Q: How can a binder cover exposed hydrophobic side chains while accommodating the acidic and basic groups around them? That is the problem at this site on a PAS domain-containing protein from an Acidobacteriota bacterium.

Target: MMPSPSYVAREQERPENYRRFLFSAVPMWIFDRKTLEILEVNDAATETYGYSRTEFLKMTILDFRPSEDIPKVLQSALGAPGSRPSEPVWRHQKKDGTVFPAKVVSWELTFDGHQAALVLAEAVRAASAQNWPGT

Starting 78-residue minibinder: SYDIRKEFKNWDEFEDYLKNASLEELEALEDKIYDAKERHRAEGDEKMFEAYGKVLTLTQVAIFEYLRDHDGGAAAAQ

Predicted starting complex, target first:
Amino acid sequence: MMPSPSYVAREQERPENYRRFLFSAVPMWIFDRKTLEILEVNDAATETYGYSRTEFLKMTILDFRPSEDIPKVLQSALGAPGSRPSEPVWRHQKKDGTVFPAKVVSWELTFDGHQAALVLAEAVRAASAQNWPGT
Amino acid sequence: SYDIRKEFKNWDEFEDYLKNASLEELEALEDKIYDAKERHRAEGDEKMFEAYGKVLTLTQVAIFEYLRDHDGGAAAAQ
Repeated sequence: MMPSPSYVAREQERPENYRRFLFSAVPMWIFDRKTLEILEVNDAATETYGYSRTEFLKMTILDFRPSEDIPKVLQSALGAPGSRPSEPVWRHQKKDGTVFPAKVVSWELTFDGHQAALVLAEAVRAASAQNWPGT
Repeated sequence: SYDIRKEFKNWDEFEDYLKNASLEELEALEDKIYDAKERHRAEGDEKMFEAYGKVLTLTQVAIFEYLRDHDGGAAAAQ
């Protein structure tokens, strides 16, 4: 059996699903589950939160929360399975200090050899702002 | 000129479709919603632009959940 010569090239390429992450309208990031460090972020996140990609990559998931919420975030991020809500609402804080509620959906995955998680963060809006089109 | 109201009656019907659709169906829907959203932005219809933004967000979340469930996100988070 001969190994495929394309394996190395495919590992260095950005697959179609990575383009979807990058160009999604939803703020998204990937963080290391052991260190909580941000491993990757998309443009929607940089635009919404006001941190550049370079700034995000030096941050952890603790760095865009009000300081009084950090113990709860740590408990959720490092706690036992089943102790977390499946789609919790957190207070997130932009670089300019604005605090807003965000509904978070996350999944565990392997990213570049890290035990990581992918996070989608959707700002919670008033019910009237979330009406069905045309209502 | 795609109009989501001709395909779905309300949030419940739309979200139910998202839960049951194939990847192909979700991707086709995403394309239509994106185009409609951009059309409303170009026309200055801010209310409809924002409504389609929410519809697009939910569709994109559904796509990502599908990919996660069918191959751990397709090494895509790479």

A: Every structure and binding outcome here is computed rather than measured. Each variant carries mutations in the binder and is compared with the template, the best design so far.

Q: What does Ala76Glu do to affinity?

A: Predicted affinity barely moves, so the template stays. This loop position gains contact with target Ser76 and a backbone hydrogen bond to Ser106, perhaps offset by repulsion from target Glu108.

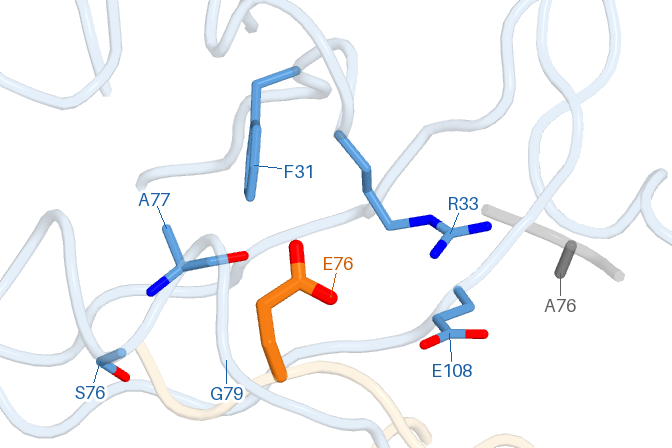
Ala76Glu, with the old side chain gray, the new one orange, and target residues including Ser76 and Glu108 blue. In every panel, a dashed line is a polar contact in that particular model; the text goes by what most predictions agree on, which may be fewer bonds.

Q: Do Arg5Leu, Arg68Val and Ala76Gln together favor binding or disfavor it?

A: They disfavor it in the prediction, which finds no reliable pose. The arginines rest on target Pro133 and Trp107, respectively, so shortening them may sacrifice packing.

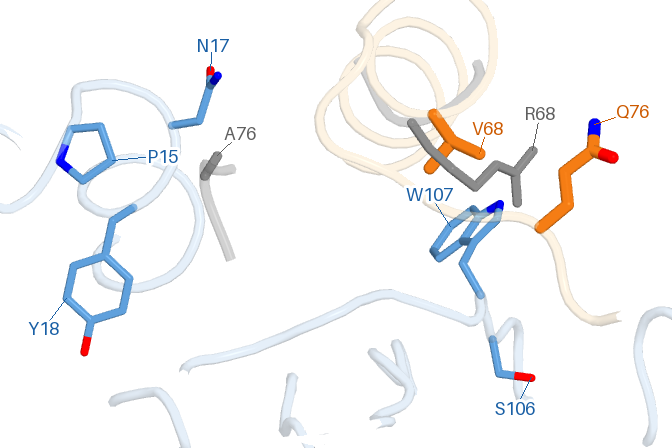
Arg68Val and Ala76Gln overlaid on the template's pose, with target Tyr18 and Trp107.

Q: What is the expected effect of Thr57Arg?

A: It is expected to enhance binding greatly, and the variant becomes the template. This helix 3 position keeps touching target Val26 and Glu122, adds Ala25, and forms a salt bridge with Glu122. Arginine's long stem and charged tip seem suited to this mixed patch. The pose shifts, and binder Glu65 pairs with target Lys103.

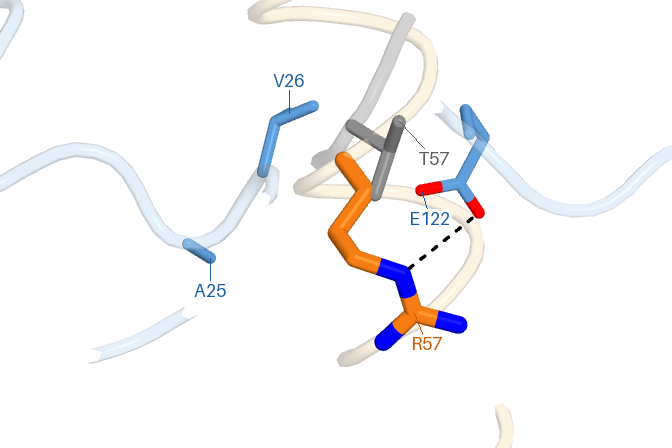
Thr57Arg with target Ala25, Val26 and Glu122.

Q: True or false: Lys54Arg weakens binding.

A: True, as modelled. In helix 3, lysine pairs with target Glu122 and hydrogen-bonds to the Ala123 backbone. Arginine instead lies against target Arg125, probably an unfavorable meeting of like charges in this pose.

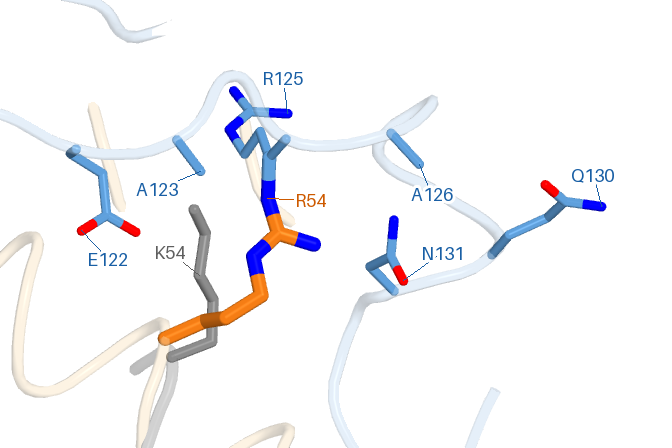
Lys54Arg with target Glu122, Ala123 and Arg125.

Q: Are Trp11Tyr, Ala51Phe and Gln60Thr a help, a hindrance or neither?

A: A predicted hindrance. Binder Phe51 gains contact with target Trp132, but position 11 loses its hydrogen bond to target Gln130, and position 60 loses those to Ser24 and Ala25. These losses may outweigh the added packing.

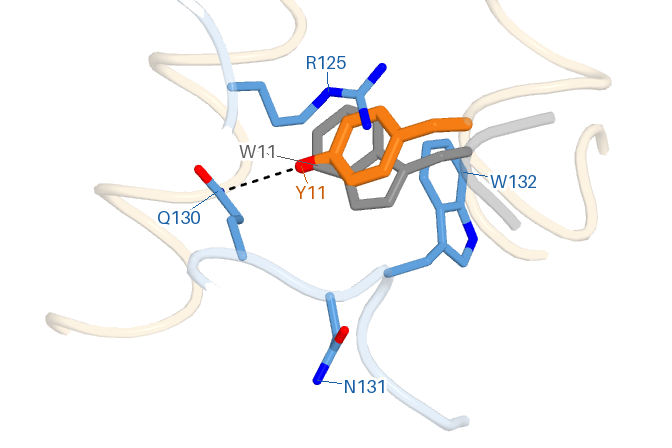
Trp11Tyr with target Gln130, Asn131 and Trp132.

Q: What do Val61Glu, Ala76Asp and Ala77Asp do to affinity?

A: They sharply reduce predicted affinity, leaving the pose uncertain. Binder Val61 covers target Val26 and Leu120, while Ala76 touches target Glu108. Carboxylates plausibly suit neither setting.

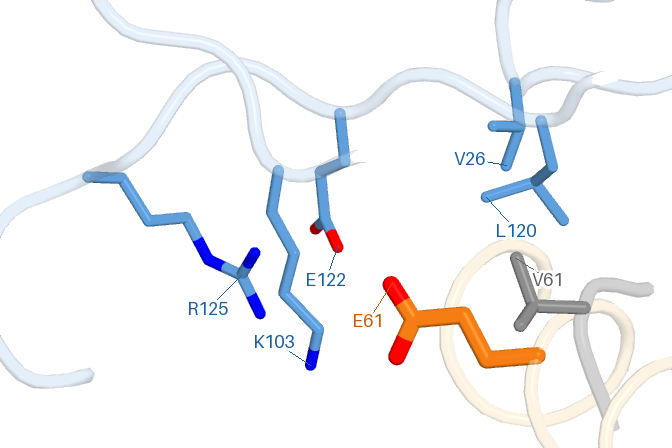
Val61Glu with target Val26, Leu120 and Glu122.

Q: Do Ile4Ala, Phe8Met and Glu27His favor binding or disfavor it?

A: They strongly disfavor modelled binding, and no dependable pose emerges. The template's Ile4 and Phe8 lie against target Trp132, and its Glu27 pairs with target Arg20. Disrupting either patch could be responsible.

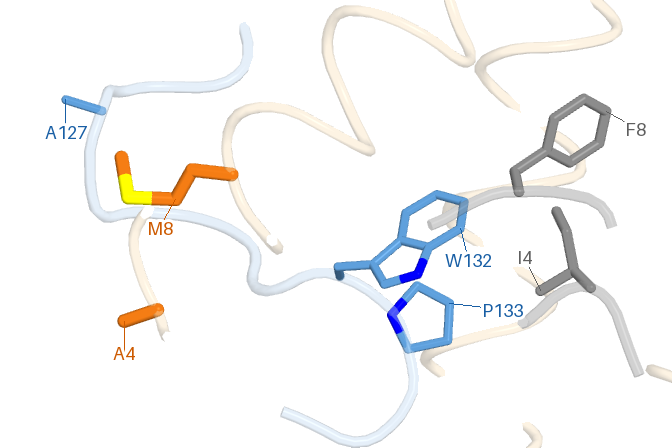
Ile4Ala and Phe8Met overlaid on the template's pose, with target Trp132 and Pro133.

Q: What should I expect from Phe14Trp?

A: It is expected to diminish binding. Either ring in helix 1 meets target Trp132, so the cause is unclear, though binder Lys54 loses target Gln130 and binder Glu65 approaches the target's like-charged Glu87.

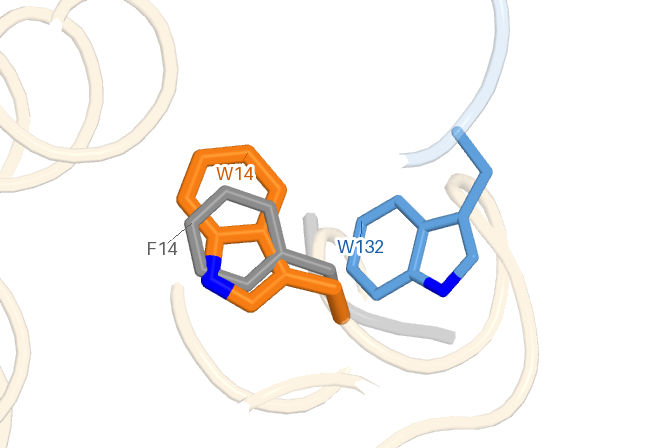
Phe14Trp with target Trp132.

Q: True or false: Leu56Ile, Ala75Arg and Gln78Gly make a weaker binder.

A: True, in the prediction. Binder position 56 largely withdraws from target Ala25, perhaps because isoleucine branches differently, and neither new tail residue finds a lasting partner.

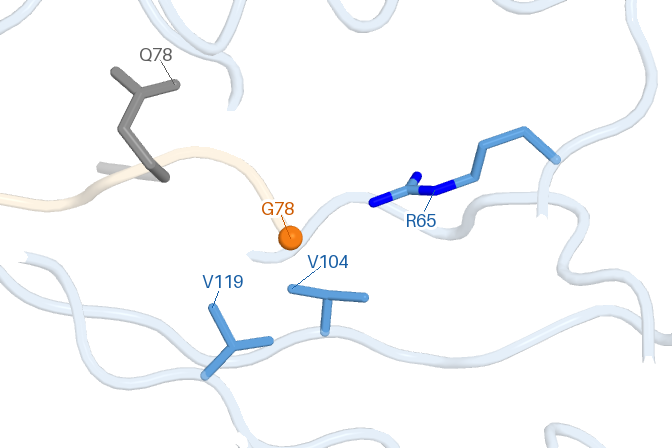
Gln78Gly with target Arg65, Val104 and Val119.

Q: What is the verdict on Trp11Tyr, Arg57Gly and Val61Ile?

A: A large predicted hindrance. Binder Tyr11 still hydrogen-bonds to target Gln130, and Ile61 still meets target Leu120, but glycine forfeits the bridge to target Glu122 and most of arginine's packing. That loss is a likely contributor, though it is not isolated here.

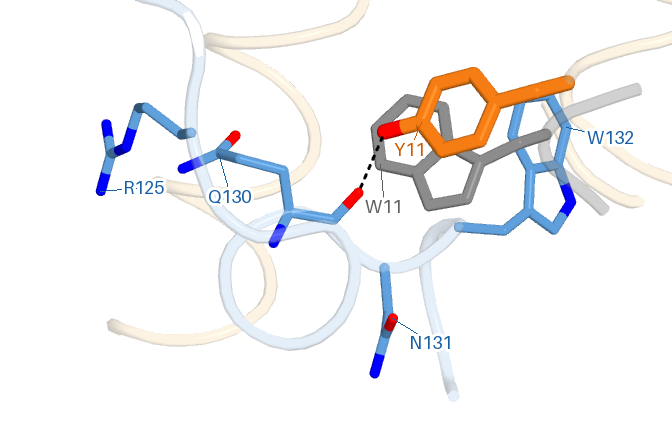
Trp11Tyr with target Arg125, Gln130 and Trp132.

Q: What happens to affinity with Ile4Tyr, Glu15Asp and Leu56Lys?

A: Computed affinity falls steeply. Binder Tyr4 adds a hydrogen bond to the target's Pro133 backbone, and Asp15 keeps the bridge to target Arg125. However, Lys56 only grazes target Ala25, and binder Arg5 and Met48 leave Pro133, suggesting a cost in packing.

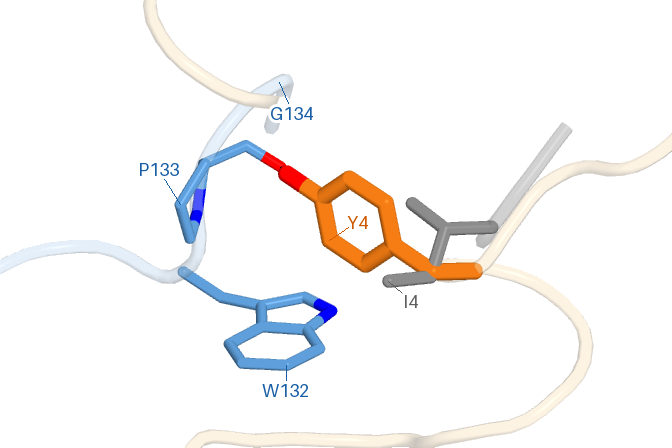
Ile4Tyr with target Trp132, Pro133 and Gly134.

Q: Do Ala51Phe, Val61Ile and Glu65Arg favor binding or disfavor it?

A: They favor predicted binding, and all three helix 3 mutations enter the template. Phe51 reaches target Trp132 as well as Pro133, while Ile61 keeps target Val26 and Leu120 covered. Position 65 trades its bridge with target Lys103 for one with Glu87, although Lys103 remains close. The credit cannot be divided among them.

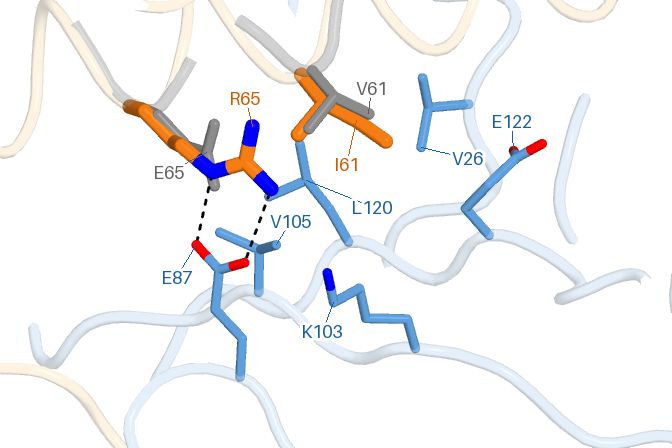
Val61Ile and Glu65Arg with target Val26, Glu87, Lys103 and Leu120.

Q: What is the expected effect of Arg57Asn?

A: It is expected to diminish binding greatly. The short, neutral asparagine keeps target Val26 but loses Ala25 and the Glu122 salt bridge as the pose shifts. Reach and positive charge appear to matter here.

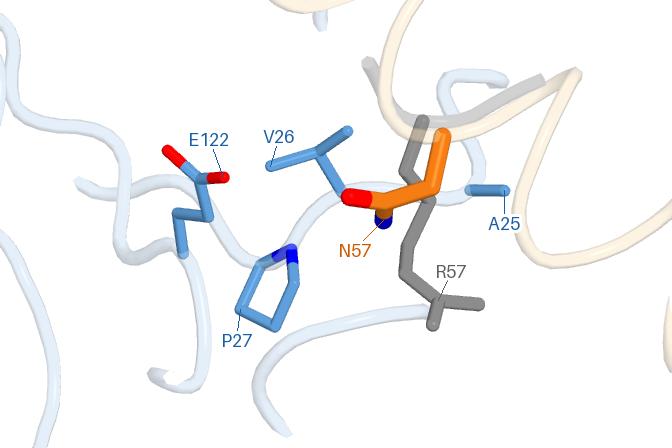
Arg57Asn with target Ala25, Val26 and Glu122.

Q: True or false: Lys54Arg, Arg57Lys and Arg65Glu weaken binding.

A: True, as computed. Binder Arg54 touches target Ala127, and Lys57 preserves arginine's contacts. Glu65 rests on target Trp107 without the bridge to Glu87, and binder Phe64 leaves target Leu120 in a shifted pose. Either loss may contribute.

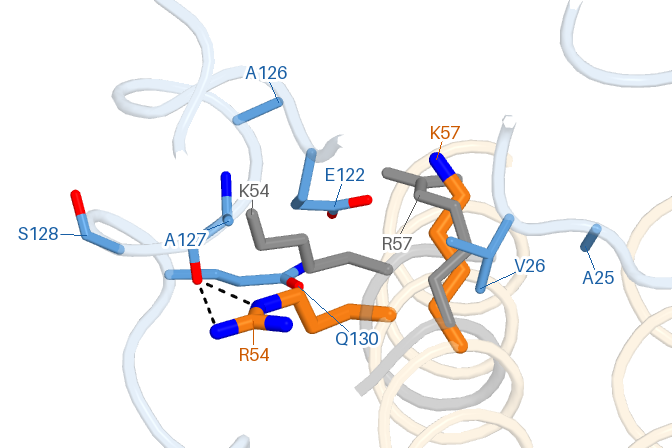
Arg57Lys and Lys54Arg with target Val26, Glu122 and Ala127.

Q: Are Phe14Tyr, Lys54Arg and Ala76Phe a help, a hindrance or neither?

A: Neither, by prediction, so the template stays. Binder Tyr14 retains target Trp132, and Arg54 meets target Gln130. Position 76, previously without a stable partner, settles among target Tyr18, Phe21, Ile30, Leu109 and Leu118. The contacts do not explain why this brings no gain.

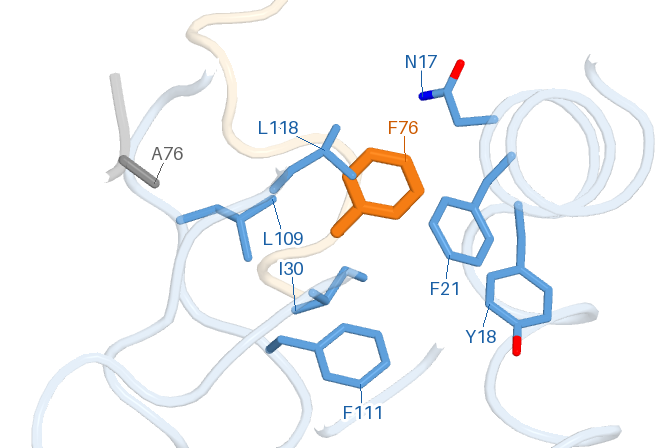
Ala76Phe with target Tyr18, Phe21, Ile30, Leu109 and Leu118.

Q: What do Glu27Asp, Lys54Arg and Ile61Lys do to affinity?

A: They raise predicted affinity, and this variant becomes the template. In helix 2, Asp27 keeps the bridge to target Arg20. With the pose shifted, binder Arg54 hydrogen-bonds to the target's Gln130 backbone. Lys61 gives up target Val26 but retains Leu120 and pairs with Glu87, plausibly serving both a hydrophobic and an acidic neighbor. No mutation earns the credit alone.

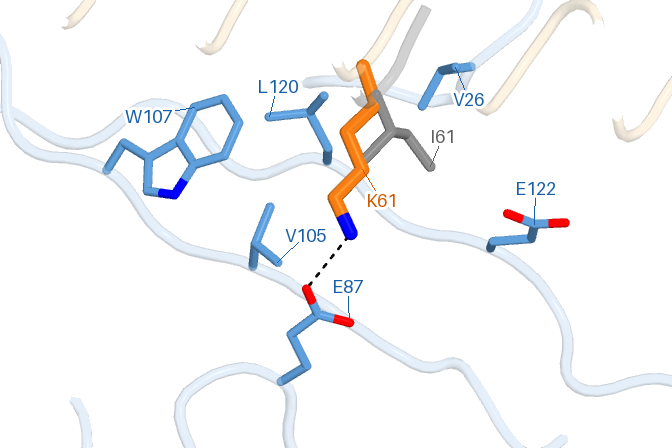
Ile61Lys with target Val26, Glu87 and Leu120.

Q: Do Trp11Ile, Gln60Ile and Lys61Arg favor binding or disfavor it?

A: They strongly disfavor modelled binding. Binder Arg61 keeps the bridge to target Glu87 and adds packing, but the isoleucine side chains cannot replace the hydrogen bonds to target Gln130, Ser24 and Ala25, which probably contributes to the drop.

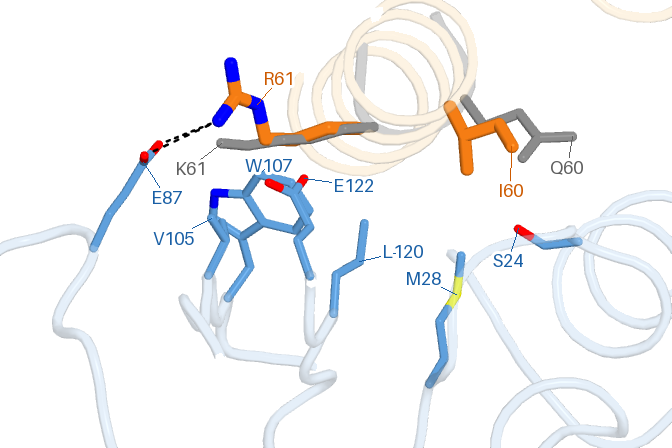
Lys61Arg and Gln60Ile with target Ser24, Glu87 and Leu120.

Q: Which design is best overall?

A: The one combining Glu27Asp, Ala51Phe, Lys54Arg, Thr57Arg, Val61Lys and Glu65Arg. Its interface is confidently modelled, and its predicted binding is far better than the starting design's.

Final sequence: SYDIRKEFKNWDEFEDYLKNASLEELDALEDKIYDAKERHRAEGDEKMFEFYGRVLRLTQKAIFRYLRDHDGGAAAAQ

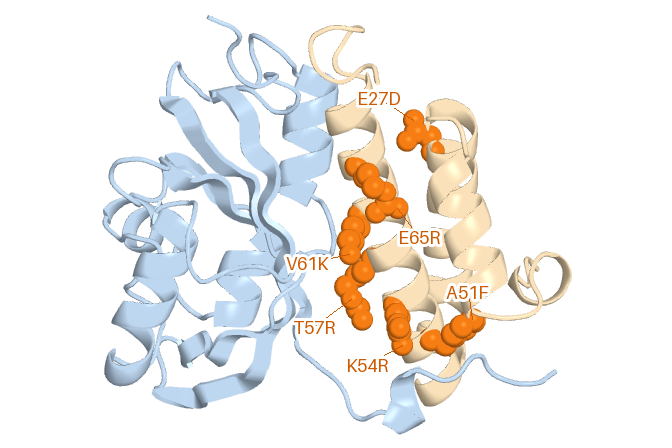
The final complex, with the target pale blue, the binder pale orange and the changed side chains as orange spheres.

Q: What does this target want from a binder?

A: The predictions favor hydrophobic packing around target Trp132 and Pro133, supplied by binder Ile4, Phe8, Trp11, Phe14, Met48 and Phe51, with binder Phe64 covering target Phe21 and Met28. They also favor hydrogen-bonding side chains at binder positions 11 and 60, and retain an acid at 27 facing target Arg20.

Along helix 3 they favor long, basic side chains, most clearly Arg57. In the final pose it covers target Ala25 and Val26 but lies near Arg125 without the Glu122 bridge, so charge pairing may not be its whole value. Binder Lys61 and Arg65 are supported only in combinations, and Arg54 is unfavorable when introduced alone.

The predictions argue against shortening binder position 57 or enlarging Phe14 to tryptophan. Less directly, they discourage an acid at 61, replacing Leu56, or giving up the hydrogen bonds of Trp11 and Gln60. Extra contacts from the binder's tail bring no clear predicted benefit.